The target is a bacterial methylmalonyl-CoA epimerase: MVKKVDHIAIAVKDIEQATTFYKQLGLDVSAVEEVPDQKVRVAFIPIGETHIELVEPMSKDSPISAFLEKRGEGLHHICLETDQIDHTVEHLQEQGVRMIDKSPRTGSRQTRIAFVHPKANAGVLTELVEHPDDKQSH

The starting binder is a 92-residue minibinder: GDDYDDLFSDEEKEELRAIAQYALDYYKKNHPDYYKDFVENGGSSRGKINAIFFVINFLEDNYDLDDDDFDYVIEVFLDLLAEEAAEERRNQ

In silico complex, binder last:
């Protein structure tokens, strides 16, 4: 079932300013990376087995700019890791949880993903992810 | 699917589908590079998240929908996006 938080994404207006808090906590912050096809800049902050992702728009037509204008800086989405995504999605549907995805789809790097409707979680878009299990492939 | 048969008449579904189609036409016109990701690859994880936020914002900005109408339009929008992107890929 759900094992851990995979990541927490935070929409920010100024990524360099936003990293200051995490550096003051003594955390490592990755170099800022550009994702031009999504019109965002990102930085990652590893914390144990999870990470925080800071996301800044590169232009005003980025979806992140629209988010910031409507909701301000803050929590953009969360991602939770499950080792059994088919079962997790089926179980949520049986419980009457509103889903965007009624079955998992392919994600990045051979992951499987599904989205939970924001109204199911206090307005927070929730991503479920299952990573490939390479530990037992022998 | 028609988990929505109890909520909407056929006429209501057609009206809400027209809203979803208008949102998708706007998406394709104003964000062609995001749409291209769906055509080529079925959409990246970031692309899917962005499409979800786009349609939520689009509906909030342009319509006064109750929660059931709102949720139905989002589902139809995402279905139309996937369907039209797949059709376009087959025609290339």
């Amino acid at each position: 079932m759900v094992k851990k938080v995979d990541h927490i994404a935070i929409a920010v207006k100024d990524i360099e300013q936003a990293t200051t808090f995490y550096k003051q906590l003594g955390l490592d912050v990755s170099a800022v990376e550009e994702v031009p096809d999504q019109k965002v800049r990102v930085a990652f902050i590893p914390i144990g087995e999870t990470h925080i992702e800071l996301v800044e728009p590169m232009s005003k037509d980025s979806p992140i700019s629209a988010f910031l204008e409507k909701r301000g800086e803050g929590l953009h989405h969360i991602c939770l890791e499950t080792d059994q995504i088919d079962h997790t999605v089926e179980h949520l549907q049986e419980q009457g949880v509103r889903m965007i995805d009624k079955s998992p789809r392919t994600g990045s790097r051979q992951t499987r993903i599904a989205f939970v409707h924001p109204k199911a979680n206090a307005g927070v878009l929730t991503e479920l992810v299952e990573h490939p299990d390479d530990k037992q492939s022998h | 699917g028609d988990d929505y048969d109890d909520l909407f008449s056929d006429e209501e579904k057609e009206e809400l589908r027209a809203i979803a189609q208008y949102a998708l036409d706007y998406y394709k016109k104003n964000h062609p590079d995001y749409y291209k990701d769906f055509v080529e690859n079925g959409g990246s994880s970031r692309g899917k998240i962005n499409a979800i936020f786009f349609v939520i914002n689009f509906l909030e900005d342009n319509y006064d929908l109750d929660d059931d109408d709102f949720d139905y339009v989002i589902e139809v929008f995402l279905d139309l996006l996937a369907e039209e992107a797949a059709e376009e890929r087959r025609n290339q």

The site is a largely nonpolar patch around the target's Phe67, Ile100, Phe115 and Leu125, rimmed by charges such as Lys70, Arg98 and Lys102. The binder meets it mainly with its fourth helix. All structures and binding effects described here come from prediction, not measurement.

Each design is compared with the reference, the best so far. Swapped residues are always the binder's, and the partners they touch are the target's.

The first design puts glutamate in place of Asp3, arginine in place of Asp71 and leucine in place of Glu75. Asp3 grazes Lys102, Asp71 engages Arg98 and His117, and Glu75 pairs with Lys102. The set is predicted to impair binding severely, leaving no reliable pose. Removing two acids from a basic rim is a plausible cause.

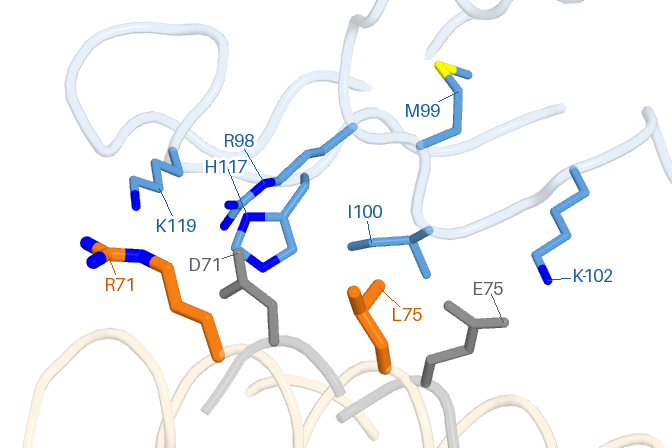
Arg71 and Leu75 near the target's Arg98, Lys102 and His117, with old side chains gray, new ones orange and target residues blue. These views use one predicted model apiece and draw its polar contacts as dashes; the text goes by what most predictions agree on, which may be fewer bonds.

Next come glutamate in place of Lys48, which lies against Arg105 and Phe115, and methionine in place of Phe53, which contacts Phe67, His76 and Leu125. The pair is predicted to impair binding. The pose is uncertain, though methionine may fill the ring's space poorly.

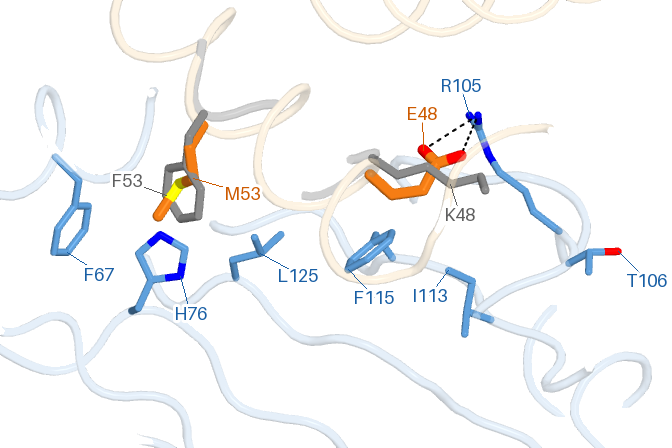
Glu48 and Met53 with the target's Phe67, His76, Arg105 and Phe115.

Histidine in place of Phe53 accompanies glutamine in place of Glu60, a salt-bridge partner of Lys70. This too is predicted to impair binding, without a dependable pose. A smaller, more polar ring or the lost charge could be responsible.

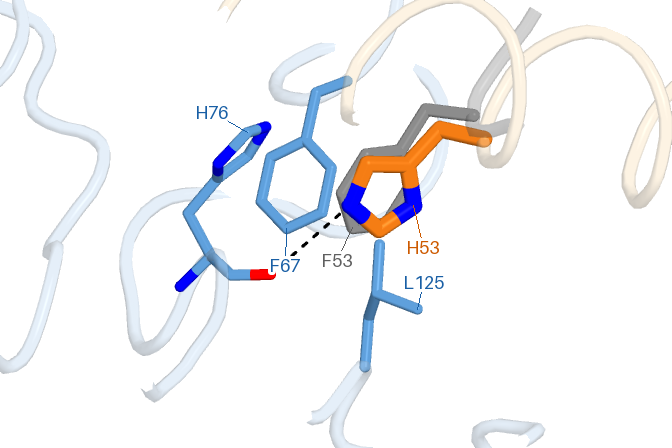
His53 beside the target's Phe67, His76 and Leu125.

Threonine in place of Asp33 and aspartate in place of Glu60 alter salt bridges to Lys39 and Lys70. Predicted binding is about unchanged. Thr33 rests against Lys39 while the shorter Asp60 loses steady contact, so both bridges seem dispensable.

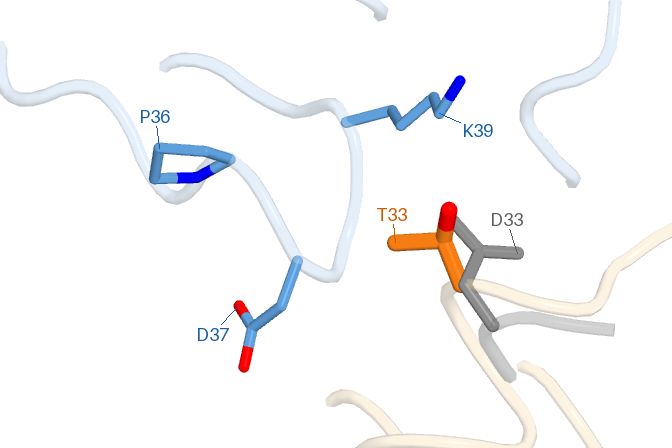
Thr33 near the target's Asp37 and Lys39.

Another design has tyrosine in place of His31, leucine in place of Ile49 and serine in place of Asp71. His31 brushes the target's Asp61, Ile49 sits on His77, Phe115 and Leu125, and Asp71 pairs with Arg98. The swaps are predicted to impair binding. Tyr31 gains contacts, Leu49 keeps its partners and Ser71 hydrogen-bonds to Arg98, so the contacts offer no clear explanation.

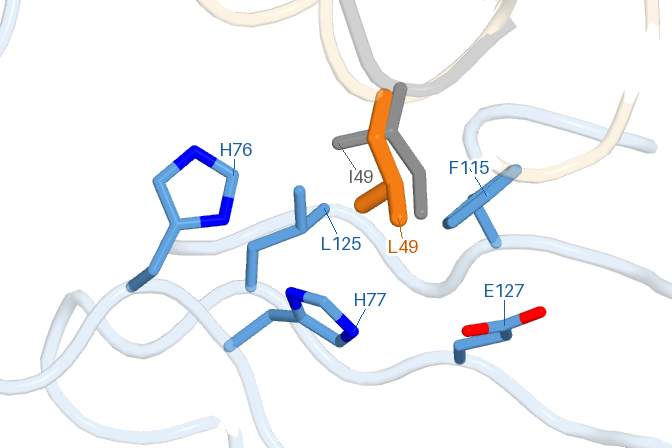
Leu49 among the target's His77, Phe115 and Leu125.

Asparagine in place of Ile49, on that same patch, comes with tryptophan in place of the binder's Asp61, which pairs with Lys70. Together they are predicted to impair binding greatly, and no trustworthy pose emerges. Burying an amide against nonpolar groups is usually costly, and an acid is lost too.

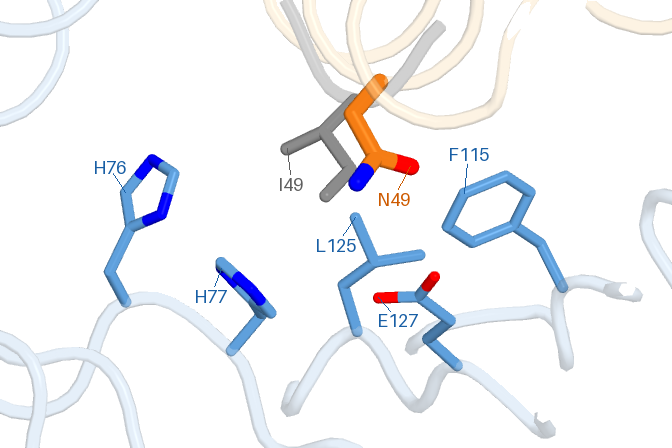
Asn49, overlaid on the reference pose, near the target's His77, Phe115 and Leu125.

Serine in place of Ile49 is combined with glutamate in place of Asp67, a partner of Lys119. The combination is predicted to impair binding. Glu67 reaches both Lys119 and Arg98, but Ser49 keeps only Phe115, probably leaving the patch underfilled.

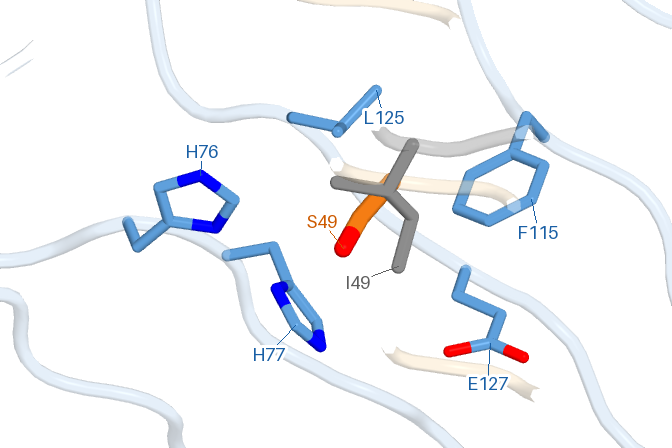
Ser49 with the target's His77, Phe115 and Leu125.

Now aspartate in place of Tyr34 joins phenylalanine in place of Ser45 and tyrosine in place of the binder's Asp61. Tyr34 leans on Gln38 and Pro63, Ser45 skims Gly107, Ile113 and Glu127, among others, and Asp61 pairs with Lys70. The trio is predicted to impair binding sharply. With the pose unresolved, crowding at position 45 is only one possibility.

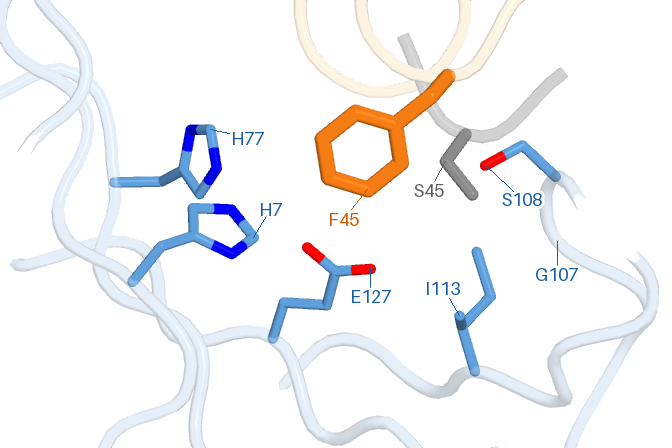
Phe45 near the target's Gly107, Ile113 and Glu127.

Alanine in place of the binder's Asp37, which has no steady partner, comes with tyrosine in place of Asn57, which just reaches Ala66, Phe67 and Lys70. These swaps are predicted to improve binding greatly, and the design becomes the reference. Tyr57 settles against those three residues, while Ala37 touches the target's Asp37. Added packing or relief of repulsion between acids could explain the gain.

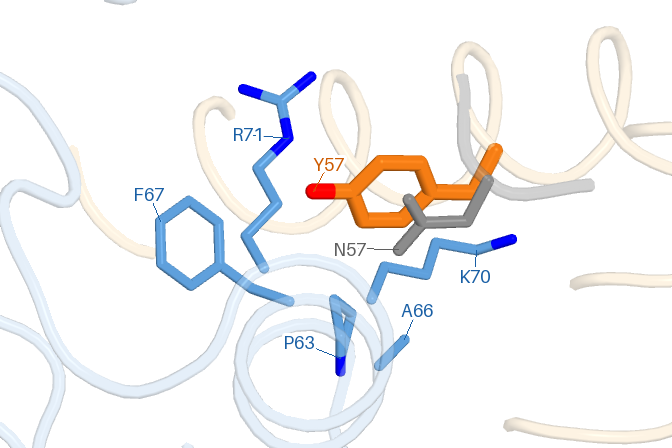
Tyr57 beside the target's Ala66, Phe67 and Lys70.

From here, serine in place of Arg46, which contacts Gln38 and pairs with Glu53, joins aspartate in place of the newly packed Tyr57. Binding is predicted to stay about level. Ser46 hydrogen-bonds to Gln38, and Asp57 touches Lys70 and pairs with Arg71, perhaps replacing packing with charge attraction.

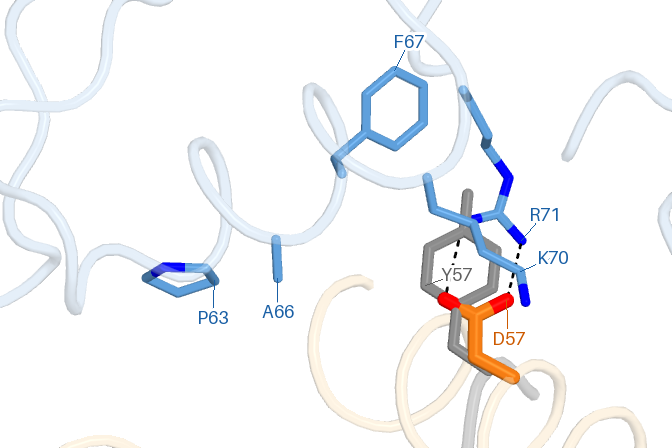
Asp57 near the target's Phe67, Lys70 and Arg71 in the design containing Ser46.

Aspartate in place of Tyr57 returns, alongside tyrosine in place of Asp3, which lacks a steady contact in this reference. Again, little change in binding is predicted. Tyr3 lies against Lys102 and Asp57 pairs with Arg71, so position 57 appears not to need a ring.

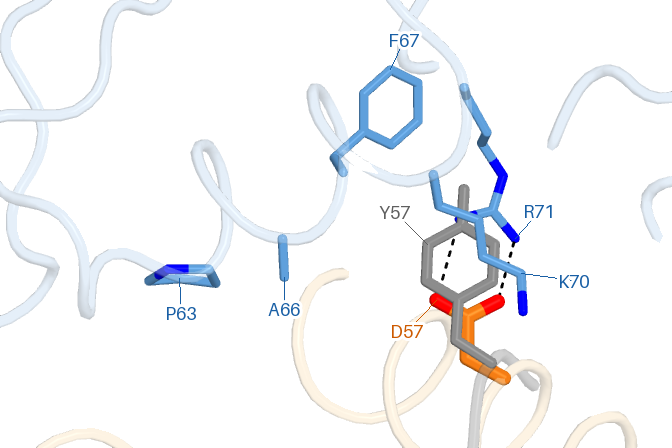
Asp57 near the target's Lys70 and Arg71 in the design containing Tyr3.

Leucine in place of Ala37, next to the target's Asp37, comes with asparagine in place of Phe53, beside Phe67, His76 and Leu125. They are predicted to impair binding severely. No firm pose results, but a small amide is a poor chemical match for that pocket.

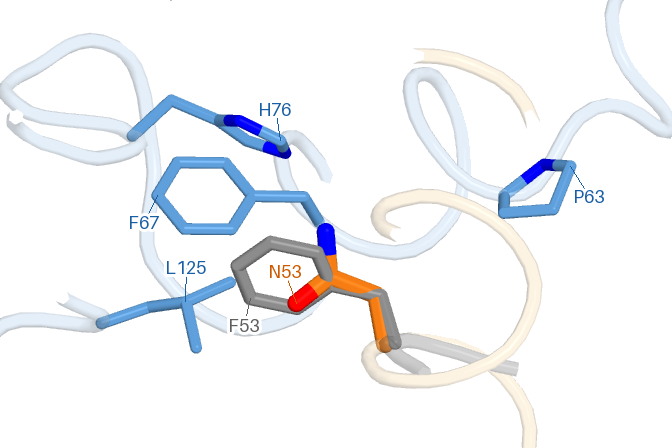
Asn53 with the target's Phe67, His76 and Leu125.

The next design has valine in place of Ile52, tyrosine in place of Phe53 and aspartate in place of Glu75. Ile52 spans Ile100, Phe115 and Leu125, Phe53 occupies its pocket, and Glu75 pairs with Lys102. The swaps are predicted to impair binding greatly. Tyr53 keeps its neighbors and hydrogen-bonds to the His76 backbone, but Val52 retains only Ile100 and Asp75 scarcely reaches Lys102. The shortened side chains are the likelier cause.

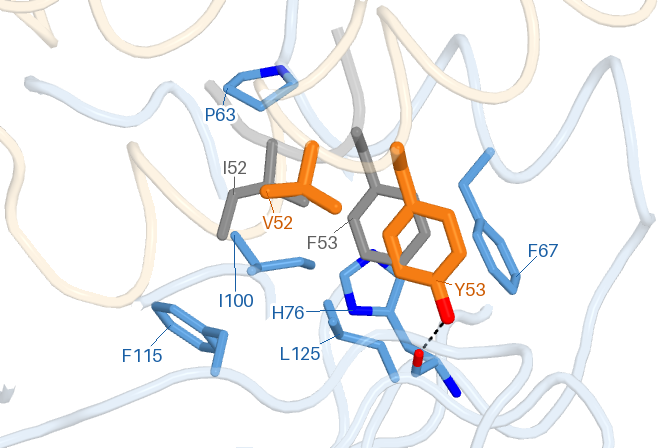
Val52 and Tyr53 with the target's Phe67, His76, Ile100, Phe115 and Leu125.

Tyrosine in place of Lys48 and phenylalanine in place of Ile56 accompany aspartate in place of Tyr57. Lys48 touches Phe115 and pairs with Asp101 but sits near the like-charged Arg105; Ile56 touches Pro118, and Tyr57 covers Ala66, Phe67 and Lys70. This set is predicted to improve binding and becomes the reference. Tyr48 contacts Arg105, Ile113 and Phe115, Phe56 spreads over Ile100, His117 and Pro118, and Asp57 pairs with Lys70. Since earlier Asp57 designs were neutral, the new rings probably contribute, though neither is tested alone.

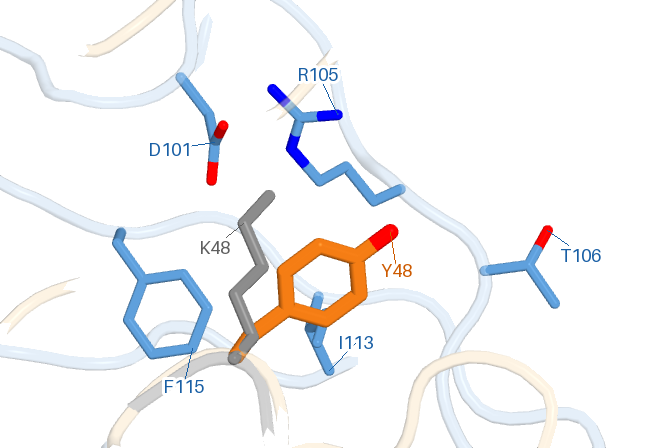
Tyr48 beside the target's Arg105, Ile113 and Phe115.

Valine in place of Asn50 is tried with lysine in place of Ile52 and threonine in place of Phe70. Asn50 hydrogen-bonds to Gln38, Ile52 covers the nonpolar center, and Phe70 grazes Arg98 and His117. The swaps are predicted to impair binding heavily, with no credible pose. Burying a charge at position 52 may be the main cost.

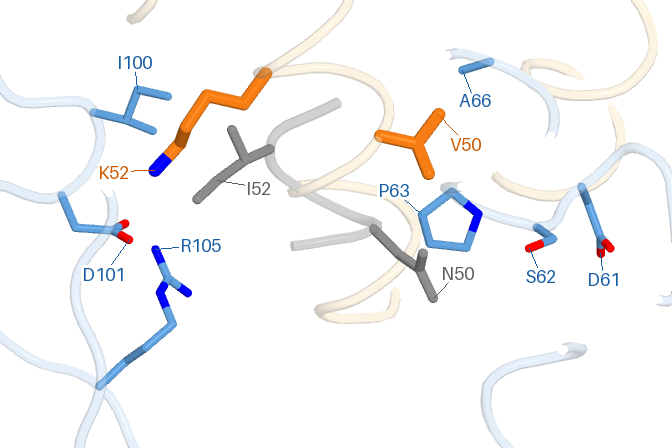
Val50 and Lys52 near the target's Pro63 and Ile100.

Tyrosine in place of Asp3, which now pairs with Lys102, joins tyrosine in place of Phe53, still against Phe67, His76 and Leu125. The pair is predicted to improve binding and is carried forward as the reference. Tyr3 rests on Lys102, while Tyr53 keeps the pocket contacts, touches Arg71 and hydrogen-bonds to the His76 backbone. That bond may help, and the result suggests that the earlier Tyr53 design suffered from its other swaps.

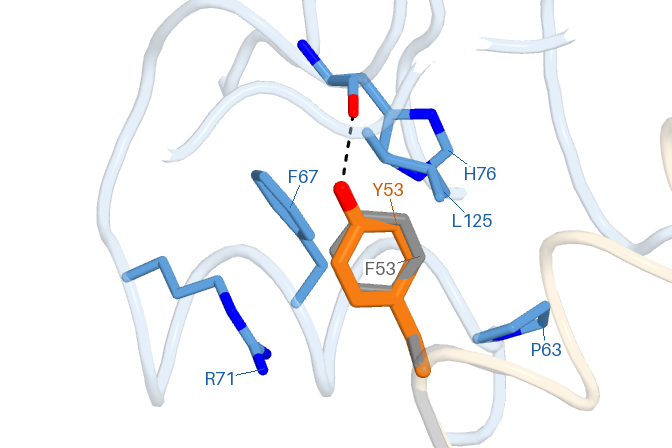
Tyr53 among the target's Phe67, Arg71, His76 and Leu125.

Threonine in place of Gly42, a loop residue skimming Thr106 and Gly107, comes with tryptophan in place of Ile52, on Ile100, Phe115 and Leu125. This is predicted to impair binding greatly. The binder shifts, Thr42 finds no steady partner, and Trp52 trades Phe115 and Leu125 for His117 and Pro118. The indole is probably too bulky for the original space.

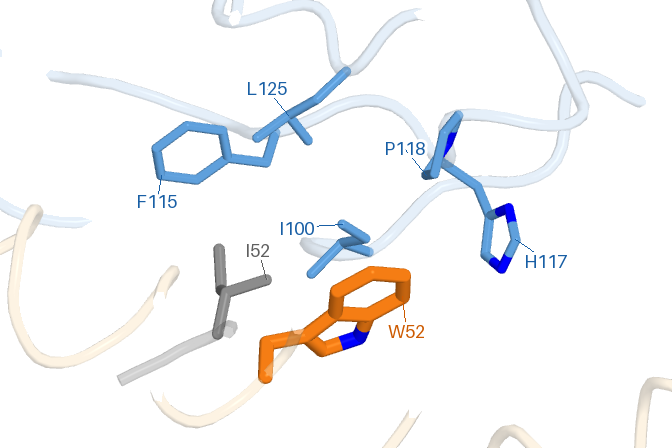
Trp52 with the target's Ile100, Phe115, His117, Pro118 and Leu125.

The best design overall carries Tyr3, Ala37, Tyr48, Tyr53, Phe56 and Asp57. It has a confidently modelled interface and is predicted to bind far better than the start: GDYYDDLFSDEEKEELRAIAQYALDYYKKNHPDYYKAFVENGGSSRGYINAIYFVFDFLEDNYDLDDDDFDYVIEVFLDLLAEEAAEERRNQ

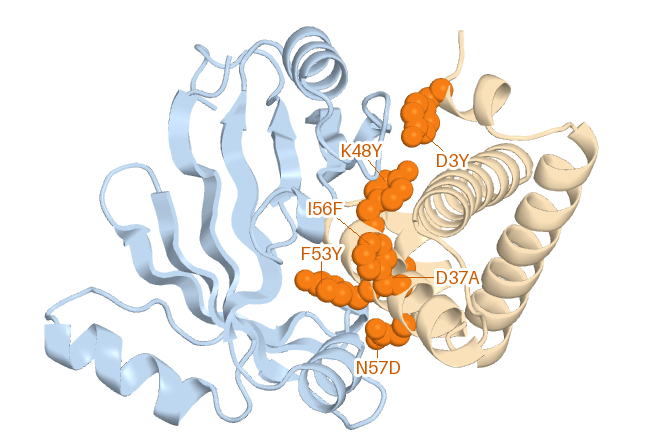
The final complex, with the target pale blue, the binder pale orange and side chains that differ from the start as orange spheres.

The predictions favor a binder whose fourth helix fits the target's nonpolar patch closely. Isoleucine suits binder positions 49 and 52, over the target's Phe115 and Leu125; every design replacing either fares worse, though always with other swaps present. Position 53 favors a six-membered aromatic ring, and tyrosine there can also bond to the target's His76 backbone. Rings at 48 and 56 extend the packing toward the target's Ile113 and Pro118.

At the rim, the predictions favor alanine at binder position 37, facing an acid, and accept tyrosine or aspartate at 57. They also favor keeping the binder's acids at 61, 71 and 75, near the target's Lys70, Arg98 and Lys102. The swaps to avoid appear to be small polar or charged side chains in the core, extra bulk at 45 or 52, and a positive charge facing the basic rim.